The target was the N-terminal domain-containing protein of the co-chaperone DjlA, from Cytophagales.

Target sequence, possibly a single domain: MNTNEEVNTLDQSTAEPADLYMGLGSVAYALAKVDGRIQLAEMQTVKELLASVPHGDLALYAFFLRENCGETVEEAYAFGMRRFSNNRKGLTEPLKKQFINILIQIAQAHDDTSRKEQELIKRFRRDLRRL

Starting nanobody, numbered sequentially along the chain: DVQLVESGGGVVQPGGSLRLSCVASGYEGMGVMFGWYRQAPGKEREKVAHIIDLVPPEYADSAKGRFTISRDESKNTVYLQMNSLRPEDTAAYYCRASDFETEWQYWGQGTLVTVSS

The two are predicted to dock like this:
Amino acid sequence: MNTNEEVNTLDQSTAEPADLYMGLGSVAYALAKVDGRIQLAEMQTVKELLASVPHGDLALYAFFLRENCGETVEEAYAFGMRRFSNNRKGLTEPLKKQFINILIQIAQAHDDTSRKEQELIKRFRRDLRRL
Amino acid sequence: DVQLVESGGGVVQPGGSLRLSCVASGYEGMGVMFGWYRQAPGKEREKVAHIIDLVPPEYADSAKGRFTISRDESKNTVYLQMNSLRPEDTAAYYCRASDFETEWQYWGQGTLVTVSS
Repeated sequence: MNTNEEVNTLDQSTAEPADLYMGLGSVAYALAKVDGRIQLAEMQTVKELLASVPHGDLALYAFFLRENCGETVEEAYAFGMRRFSNNRKGLTEPLKKQFINILIQIAQAHDDTSRKEQELIKRFRRDLRRL
Repeated sequence: DVQLVESGGGVVQPGGSLRLSCVASGYEGMGVMFGWYRQAPGKEREKVAHIIDLVPPEYADSAKGRFTISRDESKNTVYLQMNSLRPEDTAAYYCRASDFETEWQYWGQGTLVTVSS
């Protein structure tokens, strides 16, 4: 469908899960930034993986917006979790697994996954279970 | 305990194909990563490809476009389809399984691939 329908307030029954992928992009930024800077191999993996998901343009937008604005790891993480919390119906168990595995693959983009990256992914898994 | 058994190695001419199999048993858990590694004589072991559920596989530059990693969960088997083989692909190939959350990892015994005319 080429025409955008204006979304009436609170109509989530017809919305695509685009907001979930904005959340993915923001959490991916938090992961990539948790050690203070984003490594080249990690950036390449982020671009490839996020481009491959539905609404990949929005996921990438969310990622780079945080980089450009200099958001803290915690701010980016909180933003992402709010997207997931607001879209519980669309956040199916297979999708949660996919998102966790995307973060694992980003963390594995270089030879070593840092302790901070490991702990962030473990936190993410726990927080998704609580939704 | 986790066991990995590789098979499918052999001798093949340049340009040929082989399919390696790795049958995995004794594991449970989300986030298990399977990978294929290789070690040529006198060289360090290097990653060839890895796969994690629901995410596109990742390949070393030397493997891109020629090798395909895949998984058949119903058979607990991970495959490496190797096409357009070259003499520099000659190595022992190892299957690896690892789990991110518990940090365990296991290696298979290896299967030998020889590419020669």

All structures and binding outcomes here were computed, and none was tested by experiment.

## Mutant 1: L54G

With L54G, predicted binding was far weaker than for the starting design. Leu54, in the binder's CDR2 loop, had rested against target Lys97 and Gln98 and made a backbone hydrogen bond to Gln98. The glycine mutant could not be placed reliably on the target. Glycine removes the side chain and loosens the backbone, and either effect may have unsettled the loop. The start remained the incumbent.

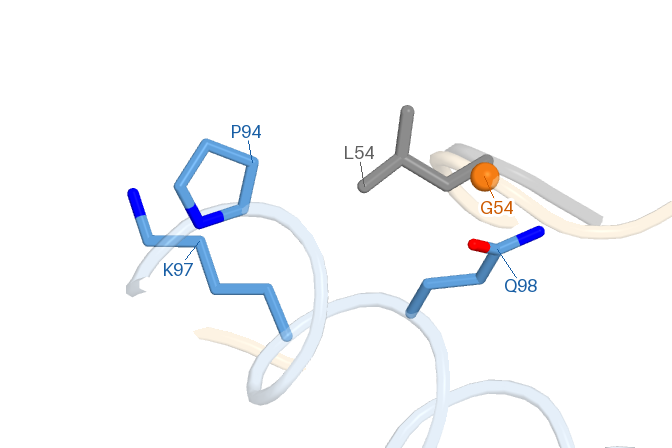
L54G beside target Pro94, Lys97 and Gln98, with the old residue in gray, the new one in orange and the target's residues in blue. Dashes in these pictures mark polar contacts in a single prediction; the text counts only contacts that most of the models share.

## Mutant 2: G31A + F100N

G31A + F100N scored far below the incumbent. Gly31 in CDR1 had only grazed target Asn101 and Ile104, whereas Phe100 in CDR3 had covered target Ile104, Thr113, Gln118 and Ile121. No dependable complex emerged for the mutant. A small amide is probably a poor cover for two isoleucines, but the effects of the two swaps could not be separated.

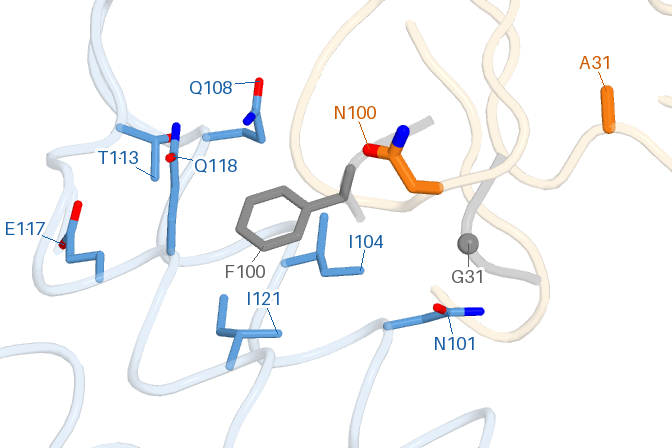
G31A + F100N laid onto the incumbent's pose, near target Asn101, Ile104, Thr113, Gln118 and Ile121.

## Mutant 3: F100L + E103H

Under F100L + E103H, the modelled interface deteriorated sharply. These CDR3 swaps removed both the ring of Phe100 and the charge with which Glu103 had formed a salt bridge to target Lys122. Keeping position 100 hydrophobic was not enough in this pairing, and the binding mode was too uncertain to show why.

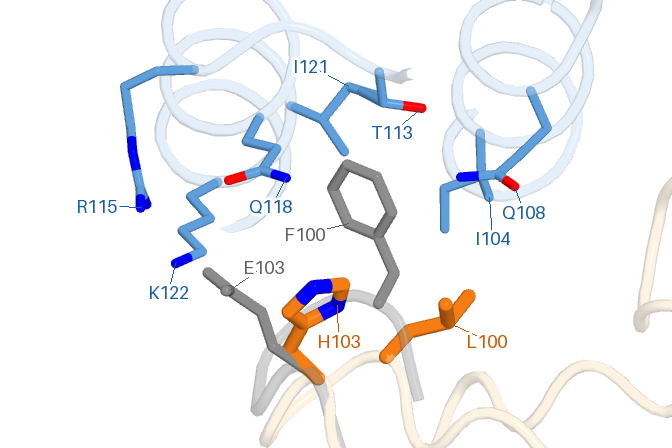
F100L + E103H superimposed on the incumbent's pose, with target Ile104, Gln118, Ile121 and Lys122.

## Mutant 4: I52N + F100S

Predicted affinity for I52N + F100S was far lower than the incumbent's. Ile52 in CDR2 had lain against target Asn101 and Ile104, so both of the replaced side chains had helped cover Ile104. Making both polar may have left that hydrophobic spot without a partner, although the mutant gave no trustworthy pose in which to check this.

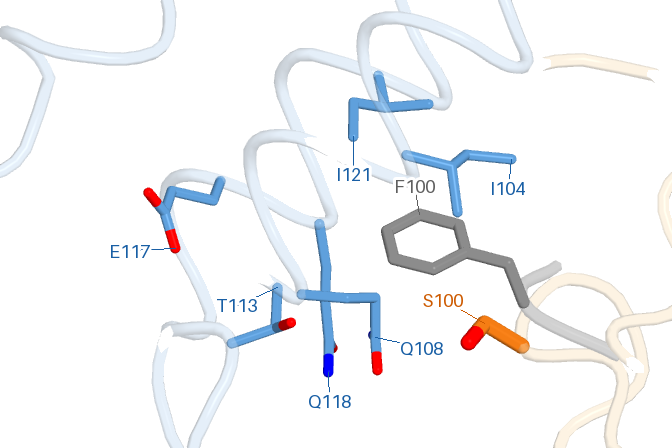
The F100S swap laid onto the incumbent's pose, among target Ile104, Thr113, Gln118 and Ile121.

## Mutant 5: G31S + L54W

G31S + L54W left predicted binding much weaker. Serine added a side chain where CDR1 had skimmed the target, and tryptophan put a double ring where binder Leu54 had met target Lys97 and Gln98. Crowding at either position was plausible, but with no settled placement for the nanobody, neither swap could be singled out.

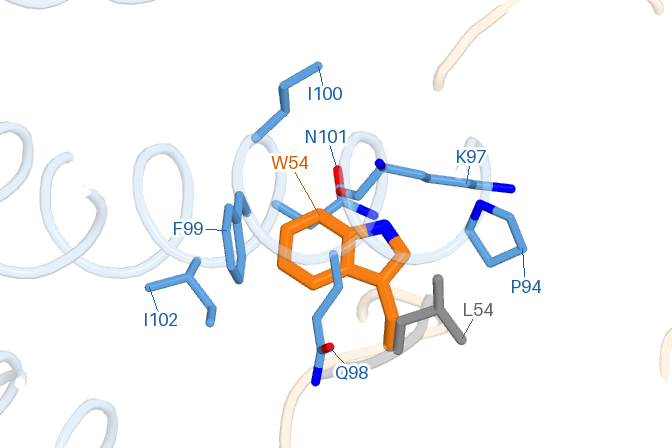
The L54W swap overlaid on the incumbent's pose, near target Pro94, Lys97, Gln98 and Asn101.

## Mutant 6: E58T

With E58T, the modelled interface improved, and this mutant became the incumbent. Glu58 in CDR2 had made only glancing contact with target Thr45 and Gln105, while Thr58 formed a hydrogen bond to Gln105. Binder Met33 also gained packing against target Ile104, as did binder Ile52 against Gln105. A short side chain with a hydroxyl seemed to meet the glutamine's amide better than a long, flexible acid had, perhaps letting its neighbours settle closer to the helix.

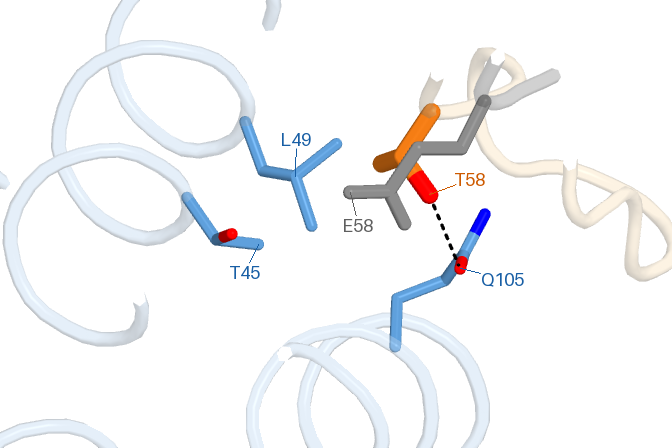
E58T with target Thr45, Leu49 and Gln105.

## Mutant 7: E103F

E103F scored about level with the incumbent and was not kept. In the incumbent, binder Glu103 only brushed target Arg115, Gln118 and Lys122, whereas the new ring lay against the latter two. Binder Arg96 gained a hydrogen bond to target Gln108, and binder Glu101 gained packing with target Arg125. However, binder Phe100 lost its contacts with target Thr113, Gln118 and Ile121, so CDR3 appeared to have traded one set of contacts for another of similar worth.

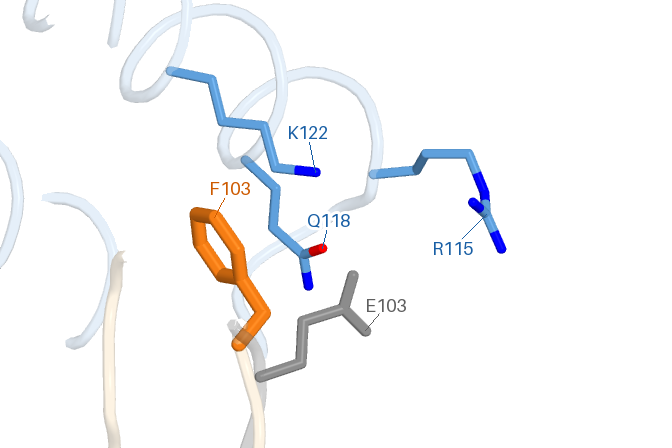
E103F beside target Arg115, Gln118 and Lys122.

## Mutant 8: G31E

G31E made predicted binding far stronger and was carried forward with E58T. Binder Gly31 had scarcely reached target Lys97, but Glu31 lay along that lysine and formed a salt bridge with it. Binder Thr58 also gained packing against target Leu49 and Gln105. The likely explanation was that glutamate supplied both the reach and the negative charge to anchor CDR1 on a positive side chain.

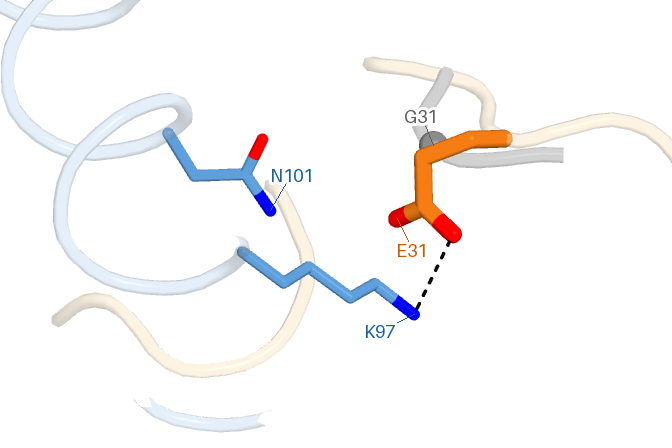
G31E with target Lys97 and Asn101.

## Mutant 9: S98L + F100T

For S98L + F100T, predicted affinity was higher, and both swaps joined the incumbent. In CDR3, Ser98 had made no lasting contact, while Leu98 reached target Gln108. Thr100 kept the packing against target Ile104, gave up the ring's contacts with Thr113, Gln118 and Ile121, and hydrogen-bonded to target Arg125 through both backbone and side chain. Target Lys122 lost a backbone hydrogen bond with binder Glu101 and a salt bridge with binder Glu103.

The new packing and hydrogen bonds apparently outweighed those losses, though the share of each swap was unresolved. Position 100 evidently did not need a ring, at least with leucine at 98.

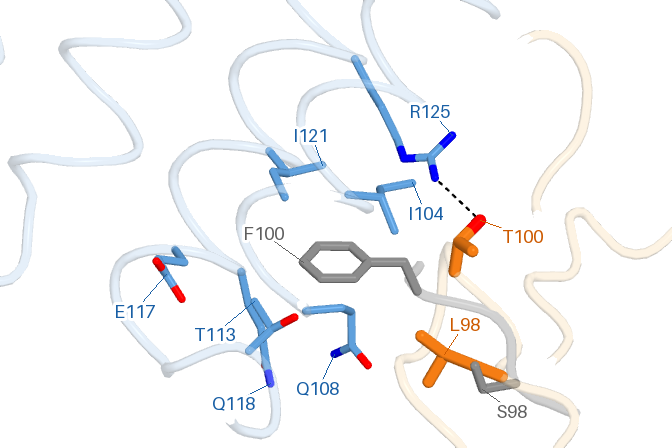
S98L + F100T among target Ile104, Gln108, Thr113, Gln118, Ile121 and Arg125.

## Mutant 10: V55F + E101Q

The pair V55F + E101Q scored far below the incumbent. Val55 in CDR2 had nestled among target Leu49, Asn101 and Ile102, and Glu101 in CDR3 had formed a salt bridge with target Arg125. The mutant had no credible docked arrangement. Phenylalanine may have overfilled the valine's niche, and neutral glutamine could not preserve the charge pair, so either or both could have been responsible.

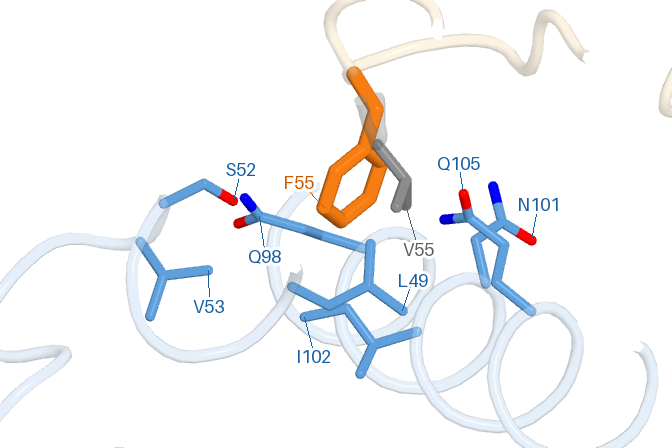
The V55F swap near target Leu49, Asn101, Ile102 and Gln105.

## Mutant 11: L54Y

L54Y left predicted binding essentially unchanged, and leucine was retained. Binder Tyr54 preserved the packing with target Lys97 and Gln98 and the backbone hydrogen bond to Gln98, and it extended to target Pro94. Meanwhile, binder Asp53 lost its salt bridge to Lys97. The position could therefore hold a single aromatic ring, with the extra contact perhaps offset by the lost charge pair.

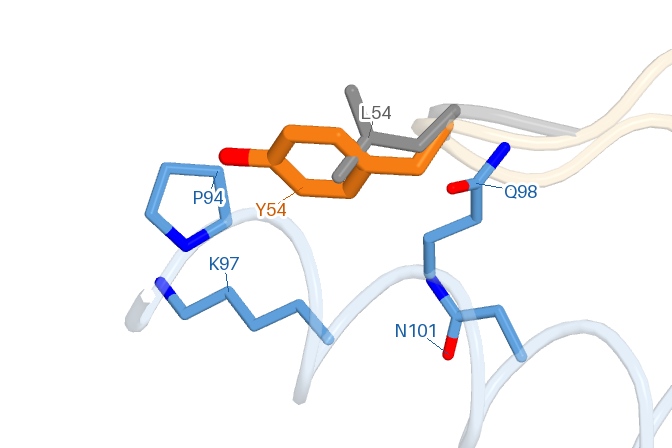
L54Y alongside target Pro94, Lys97, Gln98 and Asn101.

## Mutant 12: I52Y

After I52Y, the modelled interface deteriorated severely. Binder Ile52 had sat against target Asn101, Ile104 and Gln105, in the middle of the contacted helix face, and the tyrosine mutant could not be positioned with any certainty. This central site probably lacked room for a long, rigid ring with a polar tip.

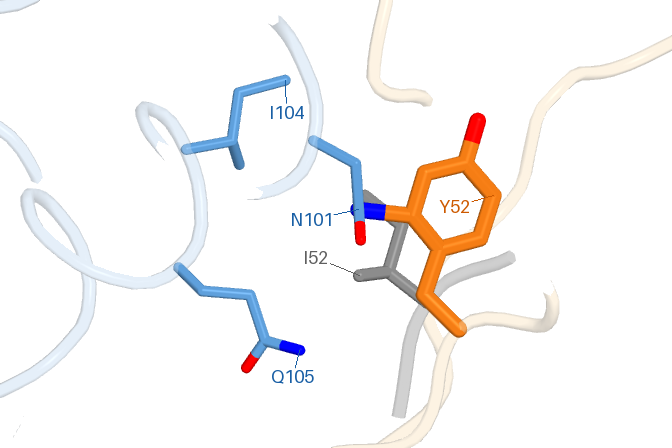
I52Y facing target Asn101, Ile104 and Gln105.

## Mutant 13: E31I

E31I gave a far lower predicted affinity. It replaced the binder carboxylate that had paired with target Lys97 by a branched hydrocarbon, and no reliable pose resulted. Together with G31E, this suggested that position 31 contributed through charge and reach, and that simply filling the space was insufficient.

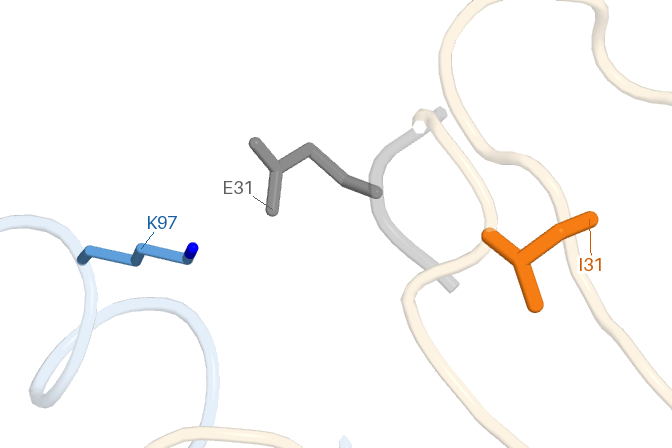
E31I laid onto the incumbent's pose beside target Lys97.

## Mutant 14: L98G

Predicted binding with L98G was much weaker. Binder Leu98 had leaned on target Gln108, and glycine made no sustained contact in its place. Because Thr100 was still present, this mutant showed that position 98 mattered in its own right. Lost packing and a more flexible CDR3 were both plausible causes.

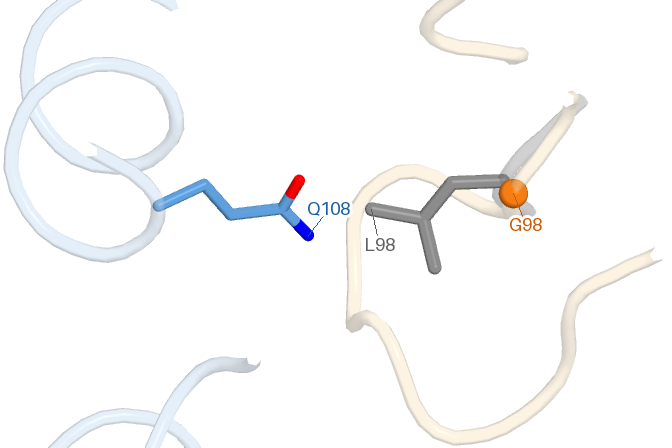
L98G next to target Gln108.

## Mutant 15: E103H

On its own, E103H made no appreciable difference to predicted affinity and was not adopted. Binder Glu103 had rested against target Gln118, and histidine kept that contact while adding target Thr113. As with E103F, the position seemed tolerant. This cast suspicion on F100L in mutant 3, although that pair had been tested in a different background.

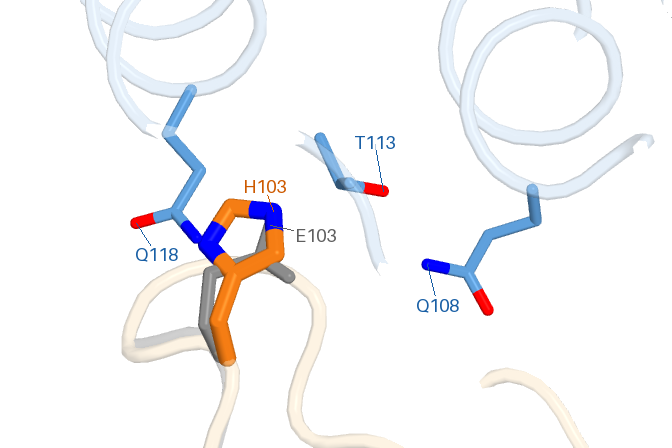
E103H with target Gln108, Thr113 and Gln118.

## Mutant 16: I52V + L54F

I52V + L54F scored below the incumbent. Binder Val52 still met target Asn101 and Gln105 but no longer reached Ile104, while Phe54 reproduced the leucine's contacts. Salt bridges disappeared between binder Asp53 and target Lys97, and between binder Glu101 and target Arg125. Since tyrosine at 54 had been tolerated despite the same Asp53 loss, the shorter side chain at 52 was the likelier cause, but it was not tested alone.

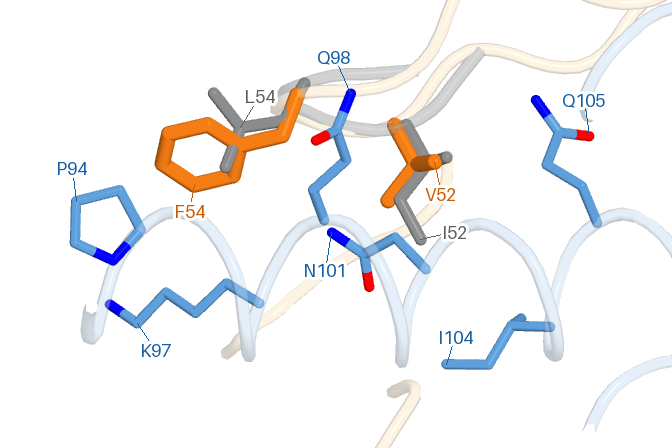
I52V + L54F along target Lys97, Gln98, Asn101, Ile104 and Gln105.

## Mutant 17: P56S

With P56S, the modelled interface held about steady, and proline stayed. Ser56 in CDR2 retained the backbone hydrogen bond to target Gln105 but lost the proline's contact with target Leu49. The backbone thus appeared to matter more here than the ring.

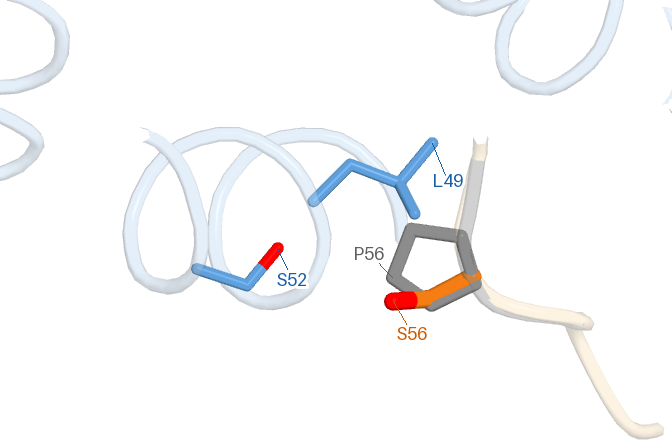
P56S near target Leu49 and Ser52.

## The overall design

The best design of the series was mutant 9, which carried G31E + E58T + S98L + F100T. It scored far above the start, and its interface was predicted with confidence.

Its sequence: DVQLVESGGGVVQPGGSLRLSCVASGYEGMEVMFGWYRQAPGKEREKVAHIIDLVPPTYADSAKGRFTISRDESKNTVYLQMNSLRPEDTAAYYCRALDTETEWQYWGQGTLVTVSS

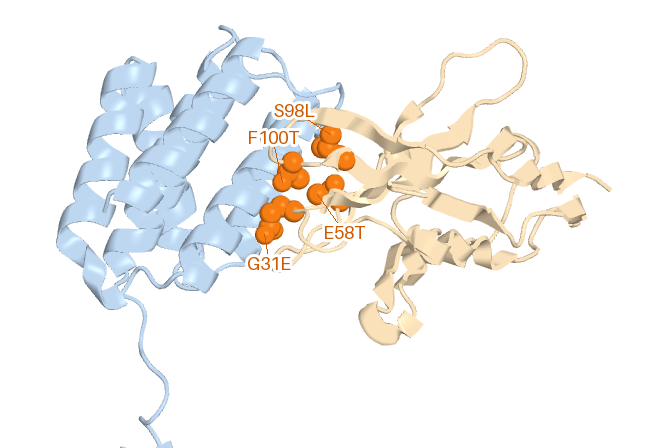
The whole final complex, with the target in pale blue, the binder in pale orange and the side chains that differ from the start as orange spheres.

## What the target wants

The predictions favored a binder that followed the target's helical surface from Lys97 to Gln108, with compact hydrophobic side chains at the centre. In CDR2, these were Ile52 against target Asn101, Ile104 and Gln105, and Val55 among target Leu49, Asn101 and Ile102. Binder Met33 and Leu98 extended the packing to target Gln108. Binder position 54 accepted leucine or tyrosine over target Lys97 and Gln98.

Around that centre, the models favored matched polar partners. Binder Glu31 and Asp53 paired with target Lys97, binder Thr58 hydrogen-bonded to target Gln105, and binder Thr100 and Glu101 held target Arg125. Framework Lys64 also formed a salt bridge with target Glu48, though it was never varied. Single swaps directly supported Glu31 and Thr58, while Thr100 was introduced only together with Leu98. Binder positions 56 and 103 tolerated the single swaps tried there.

The clearest things to avoid in the binder, for predicted binding, were glycine at 54 or 98, tyrosine at 52, and isoleucine in place of the acid at 31. The evidence against valine or asparagine at 52, tryptophan at 54, phenylalanine at 55, glutamine at 101, and asparagine, leucine or serine at 100 was less certain, because each appeared only alongside another swap.